# A nanobody against an EthD domain-containing protein

The target is an EthD domain-containing protein from Sphingomonadaceae.

Target sequence: MLKAVVLLRRKNDLTVDQFIDHYENRHVPLVREVLPTIGRYVRNYLDHTSVSAGRQEGDAPTPYFDVITELWFEDDAAYQAFVAALSDPEVSRRLQEDEERFLDRSIVQTYPVREYVA

Starting nanobody, numbered sequentially along the chain: EVQLVESGGGLVQAGDSLRLSCTASGRLSNAHIEAWFRQAPGKEREFVSVIFSVTGKTDYADSVRGRFSISADSAKNTVYLQMNSLKPEDTAVYYCAVMRLGFLGSWDKSSEYQHWGQGTQVTVSS

Predicted structure:
């Protein structure tokens, strides 16, 4: 199993509900169409109304994110097929154009993950 | 570190052809995107052409489509830009650039590219 996480911020003219609606009803179907070898595809929408019990005050805020997205791949072959599908200017442009409708692309972060489970 | 060296620029007349080369030393990623951008005096860098390393697929800015052709020779770590039917409007410094393929990358925006060559001048006289 291979995993990547993507940290995303909504476009500043969208409400949270509009962001979720676009992501779930427009972007997810597009991703499934053009990047079909993603296994689990999980959107973890952050609930910013929850109070953090953190012990520090006064630190500069980290970049604000609205969602942590997980991309899971069954094996290396599924990951390599995903890379090949992304290696297409038409696919890349379709994804980019839809992302510009709902994401602030200036603070997008993507990380491959080494996962440890207790 | 990746270093990119362009060559092949020069002074030509309208209607002529010219071939640019970009040779890379070092390699950052198995999946990368190589592109040509150009910058005329007083203007922003603009996208010209792209090639995706994994598939060999290409795309072009509308202003050069049908006249320019990008190709790669992976054995030589070299990308070429064949420029046919050159026009005075093609006069610019041409830069090659490389970025890692990413889930959210924009291949036609210069700000997405991590490595750049020094540029080679192309001047097209009428």
């Amino acid at each position: 199993m291979l995993k990547a996480v993507v940290l995303l911020r909504r476009k500043n003219d969208l409400t949270v509900d509009q962001f979720i609606d676009h992501y779930e009803n427009r972007h997810v179907p597009l991703v499934r169409e053009v990047l079909p070898t993603i296994g689990r595809y999980v959107r973890n929408y952050l609930d910013h109304t929850s109070v953090s019990a953190g012990r520090q005050e006064g630190d500069a805020p980290t970049p604000y994110f609205d969602v942590i997205t997980e991309l899971w791949f069954e094996d290396d072959a599924a990951y390599q097929a995903f890379v090949a599908a992304l290696s297409d200017p038409e696919v890349s442009r379709r994804l980019q154009e839809d992302e510009e409708r709902f994401l602030d692309r200036s603070i997008v972060q993507t990380y491959p993950v080494r996962e440890y489970v207790a | 570190e990746v270093q990119l060296v362009e060559s092949g620029g020069g002074l030509v007349q309208a209607g002529d052809s010219l071939r640019l080369s970009c040779t890379a030393s070092g390699r950052l990623s198995n999946a990368h995107i190589e592109a040509w951008f150009r910058q005329a005096p007083g203007k922003e860098r603009e996208f010209v052409s792209v090639i995706f390393s994994v598939t060999g697929k290409t795309d072009y800015a509308d202003s050069v489509r049908g006249r320019f052709s990008i190709s790669a020779d992976s054995a030589k770590n070299t990308v070429y830009l064949q420029m046919n039917s050159l026009k005075p409007e093609d006069t610019a410094v041409y830069y090659c650039a490389v970025m890692r393929l990413g889930f959210l990358g924009s291949w036609d925006k210069s700000s997405e590219y991590q490595h750049w060559g020094q540029g080679t001048q192309v001047t097209v006289s009428s």

All structures and binding effects here are computed predictions rather than laboratory measurements.

## The surface from target L86 to P89

The first design edits L101V in the binder's CDR3, where the leucine rests against target L86. This probably makes no difference to binding, and the starting design stays. Valine still reaches L86, so a shorter hydrophobic side chain seems sufficient.

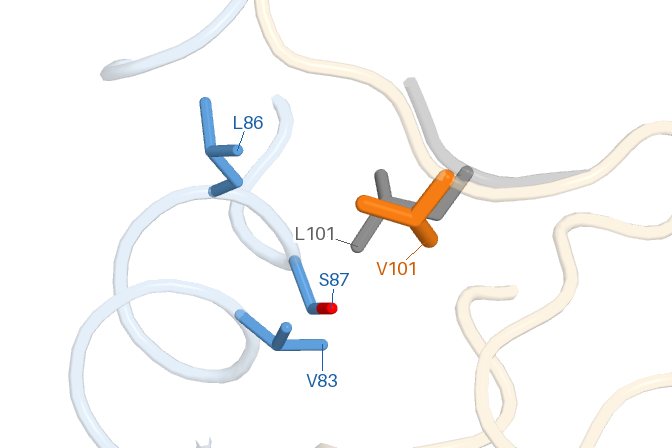
L101V beside target V83, L86 and S87, with the old side chain gray, the new one orange and target residues blue. The close-ups each come from a single predicted structure, whose polar contacts are dashed; the description keeps to bonds found in a majority of the models.

In CDR2, F52H replaces a phenylalanine lying across target S87, D88 and P89. The modelled complex appears far less stable, and the edit is dropped. No reliable pose emerges, so I can only infer that the smaller, more polar imidazole is a poor substitute for a phenyl ring against proline and the neighboring backbone.

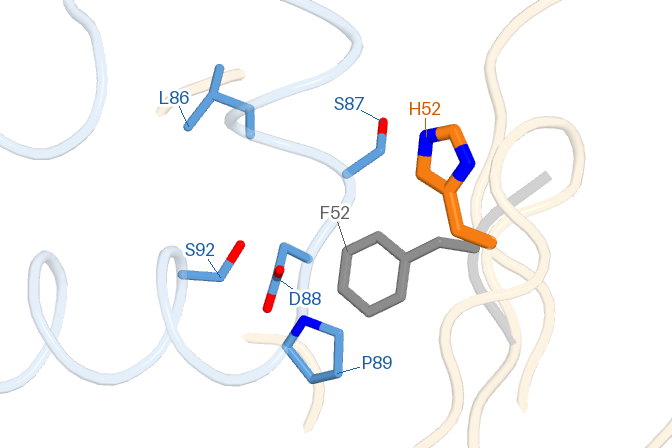
F52H, superimposed on the earlier pose, near target S87, D88 and P89.

G102S adds a side chain to a CDR3 glycine that only grazes target L86. Predicted binding increases, making this the best design so far. The serine hardly touches L86 either, although binder F103 now packs against that leucine. Serine may restrict the loop's flexibility, but its own contacts do not explain the gain.

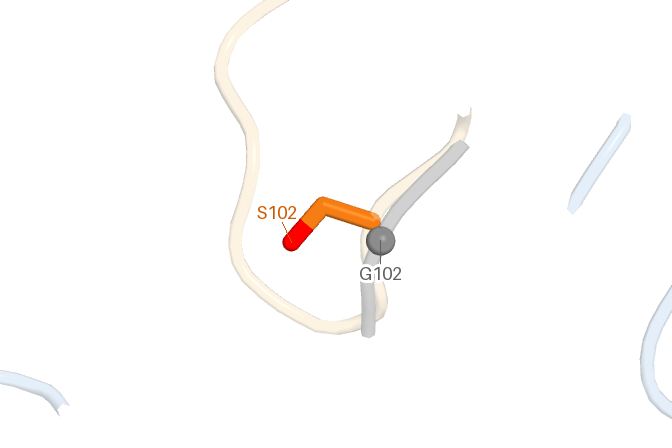
G102S, with no target residue close enough to be drawn.

## The target's P89 to R93 helix

W107Y edits a CDR3 tryptophan that packs against target P89 and R93 and hydrogen-bonds to the P89 backbone. The binder's predicted hold tightens, and Y107 is carried forward with S102. Tyrosine lies against P89 and S92 and hydrogen-bonds to R93, while binder F103 loses its recent contact with L86. The smaller ring may simply sit better on this turn of helix.

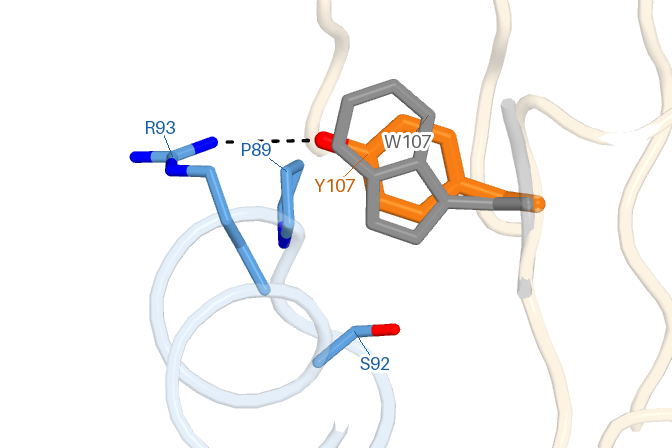
W107Y against target P89, S92 and R93.

## The helix around target V83 and A84

L101W puts tryptophan in place of the binder leucine, which now touches target V83 as well as L86. With this edit, expected binding drops sharply, so leucine stays. The indole keeps both partners and reaches target F82, while binder F103 trades target L35 for L86. I suspect it is too bulky to fit without disturbing the loop, despite the added contact.

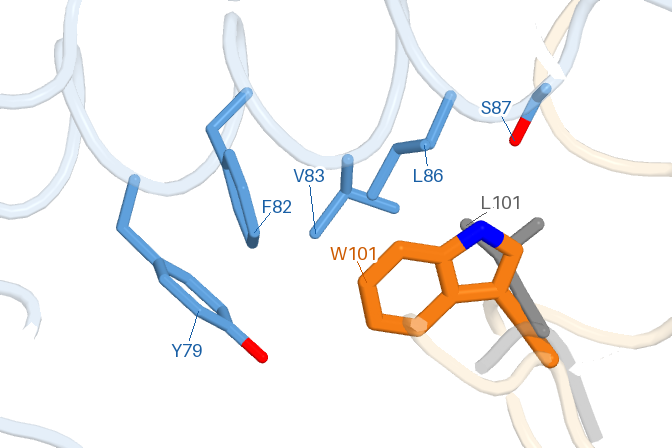
W in place of L101 (L101W), beside target F82, V83 and L86.

T55N changes a CDR2 threonine that packs against target A84 and S87 and hydrogen-bonds to the S87 backbone. It probably impairs binding and is set aside. Asparagine keeps the hydrogen bond but loses the packing, and neighboring binder V54 comes away from A84. Threonine's branched, methyl-bearing shape seems to supply a close fit that the amide cannot.

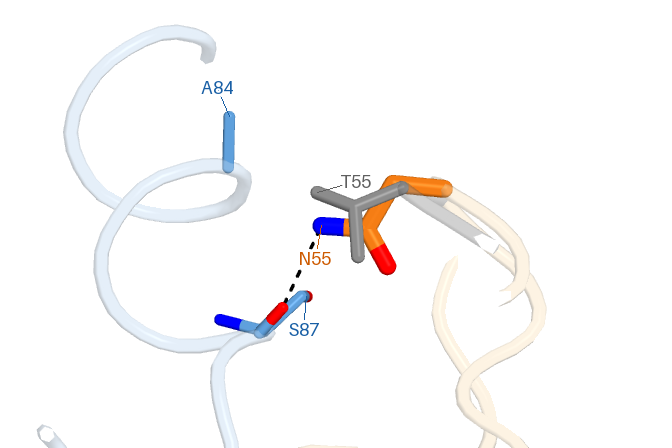
T55N beside target A84 and S87.

## Around target P89, S92 and R105

S106G removes a CDR3 hydroxyl from a residue that hydrogen-bonds to target Q96 and R105. The predicted complex appears more stable, and this becomes the best design so far. G106 now bonds to target S92 through its backbone, including a main-chain to main-chain link. Binder G105 gains backbone bonds to target E99 and R105, while binder L104 loses its bond to R105 and F103 leaves target L35. Glycine likely lets the loop settle into a conformation where its main chain does the polar work.

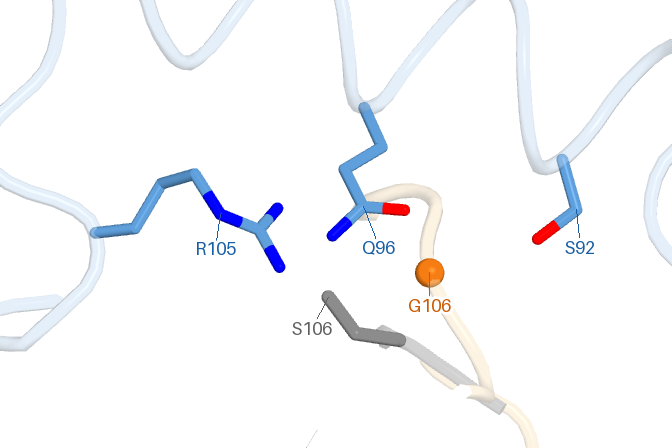
S106G among target S92, Q96 and R105.

Y107E puts an acid in place of the binder tyrosine that covers target P89 and S92 and bonds to R93. Computed binding decreases, and tyrosine stays. Glutamate hydrogen-bonds to S92, but the ring packing is gone and no salt bridge forms with R93. The loop also partly reverts: binder G105 loses its bonds to target E99 and R105, and G106 its main-chain link to S92. The ring probably helps hold that arrangement in place.

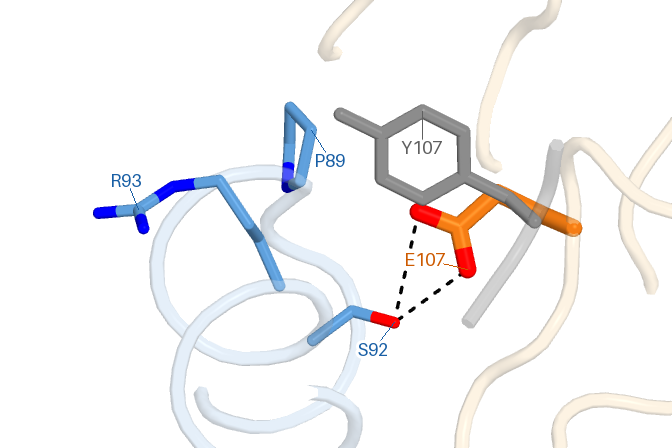
Y107E near target P89, S92 and R93.

F52I tries an aliphatic side chain in CDR2, where the phenylalanine now contacts target S92 along with S87, D88 and P89. The modelled hold is much looser, and the edit is discarded. The complex has no dependable pose to inspect, but hydrophobicity alone seems insufficient, perhaps because a branched chain cannot cover this stretch as a flat ring does.

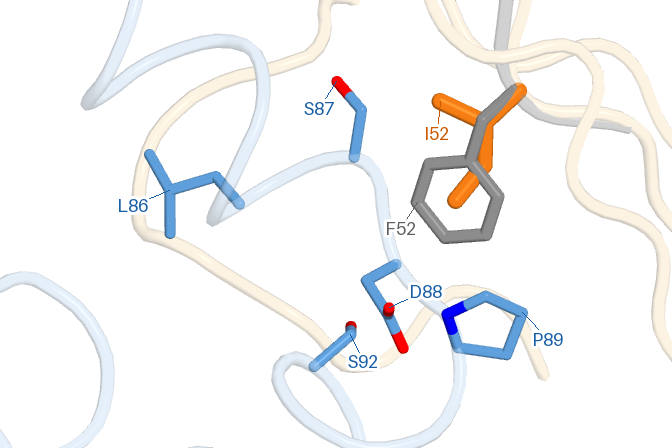
F52I, overlaid on the earlier pose, beside target S87, D88, P89 and S92.

Y107F takes the hydroxyl off the binder ring that rests on target P89 and S92 and bonds to R93. Predicted binding stays about where it was, so the best design so far keeps tyrosine. Phenylalanine preserves the packing without the hydrogen bond. That suggests tyrosine's advantage over tryptophan and glutamate comes mainly from the fit of its six-membered ring.

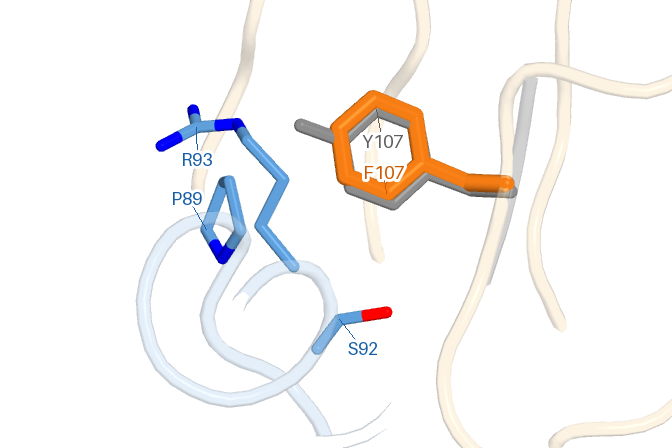
Y107F against target P89, S92 and R93.

G105Y adds a large side chain to the binder glycine whose backbone bonds to target E99 and R105. This probably weakens binding, and glycine is retained. Tyrosine packs against target L86 and S92, bonds to the L86 backbone and keeps the backbone bond to R105. However, the E99 bond disappears, binder G106 loses its bonds to S92, and binder L101 leaves target V83. The ring seems to gain its contacts by displacing the loop.

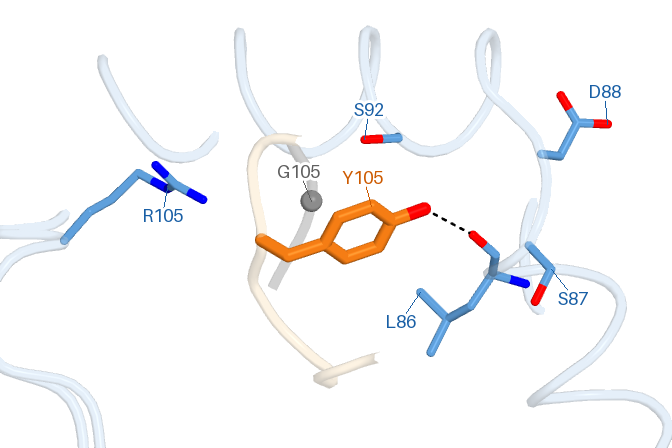
G105Y near target L86, S92 and R105, with the old binder laid onto the new pose.

F52V places a small branched residue where the binder's phenyl ring spans target S87, D88, P89 and S92. The computed complex appears much less stable, and F52 stays. Again no pose can be trusted. Taken with histidine and isoleucine, this points to a need for a broad, nonpolar aromatic face.

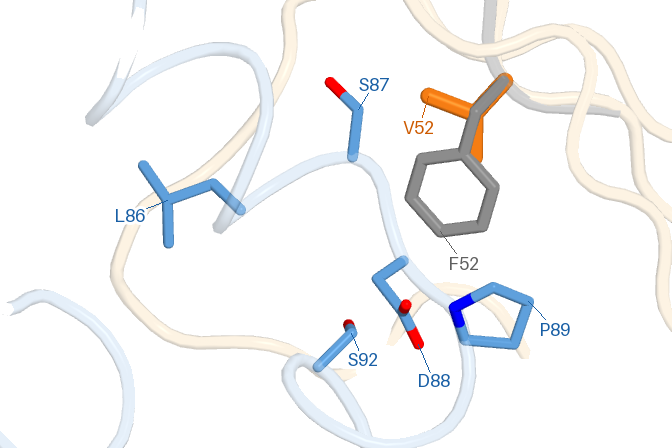
F52V, superimposed on the earlier pose, near target S87, D88, P89 and S92.

G105F tries a ring without a hydroxyl at the binder glycine that bonds to target E99 and R105. Predicted binding falls, and the edit is not kept. Phenylalanine touches target S92 but loses the glycine's backbone bonds, and binder G106 again lets go of S92. Since both aromatics disrupt that neighbor, bulk is the likely problem.

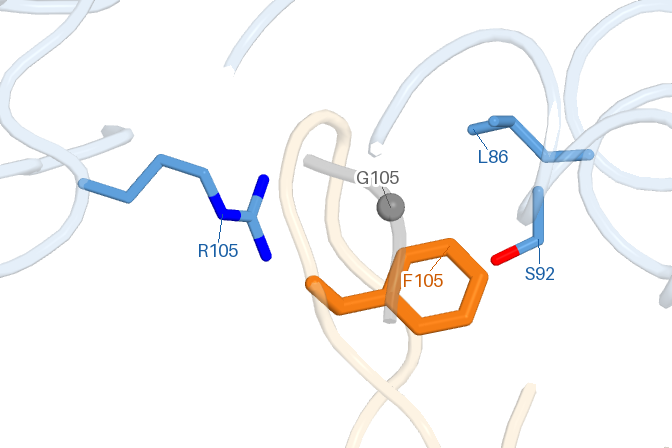
G105F near target L86, S92 and R105, with the old binder overlaid on the new pose.

## The hydrophobic surface from target V83 to the sheet

L101F replaces the CDR3 leucine lying against target V83 and L86. The predicted hold is neither tighter nor looser, so leucine remains. Phenylalanine keeps both partners, although binder V54 loses contact with V83. The site appears to accept hydrophobic residues from valine to phenylalanine, with tryptophan beyond its limit.

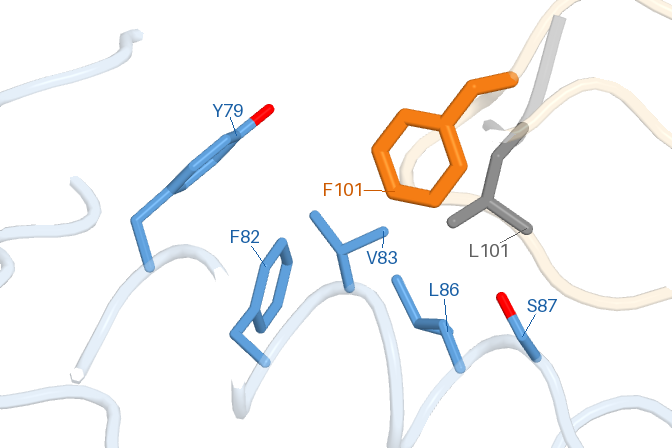
L101F beside target F82, V83 and L86.

L104Y enlarges the CDR3 leucine that packs against target E99 and V108. With this edit, expected binding goes down, and it is dropped. Tyrosine additionally reaches target V6, L8 and L103 and makes a backbone bond to target R105, while binder F103 picks up target L35 and L86. But binder G105 loses its bonds to target E99 and R105, and G106 its main-chain link to S92. The extra packing apparently does not repay that disruption.

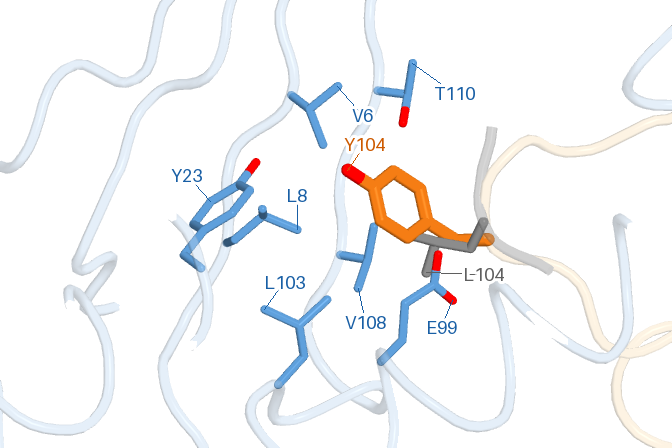
L104Y among target V6, L8, E99, L103 and V108.

## The complete interface

The best design overall carries G102S, W107Y and S106G. It is predicted to bind far better than the starting nanobody, with a confidently modelled interface.

Final sequence: EVQLVESGGGLVQAGDSLRLSCTASGRLSNAHIEAWFRQAPGKEREFVSVIFSVTGKTDYADSVRGRFSISADSAKNTVYLQMNSLKPEDTAVYYCAVMRLSFLGGYDKSSEYQHWGQGTQVTVSS

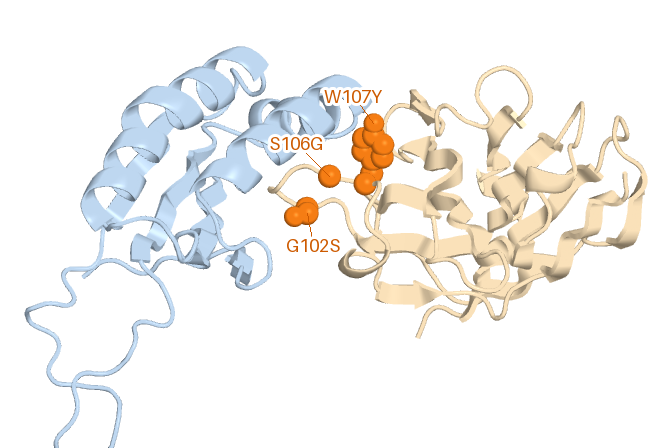
The final complex, with the target pale blue, the binder pale orange and side chains that differ from the start as orange spheres.

In CDR2, the predictions favor phenylalanine at binder position 52, across target S87 to P89 and S92, and threonine at 55, which both packs and hydrogen-bonds. In CDR3 they favor a moderately sized hydrophobic residue at 101, serine at 102, leucine at 104, glycines at 105 and 106, and tyrosine or phenylalanine at 107.

Other modelled contacts go untested by edits. Binder F103 reaches target A4, V6, L71, F82 and T110, and binder V54 rests on target V83 and A84. Salt bridges join binder K57, D59, K109 and E112 to target D88, R93, E100 and R105, respectively.

The predictions argue most strongly against histidine, isoleucine or valine at binder position 52 and tryptophan at 101. They also disfavor asparagine at 55, glutamate at 107, tyrosine at 104 and aromatic bulk at 105. This target appears to reward close-fitting side chains that leave the CDR3 backbone free to bond to its S92, E99 and R105.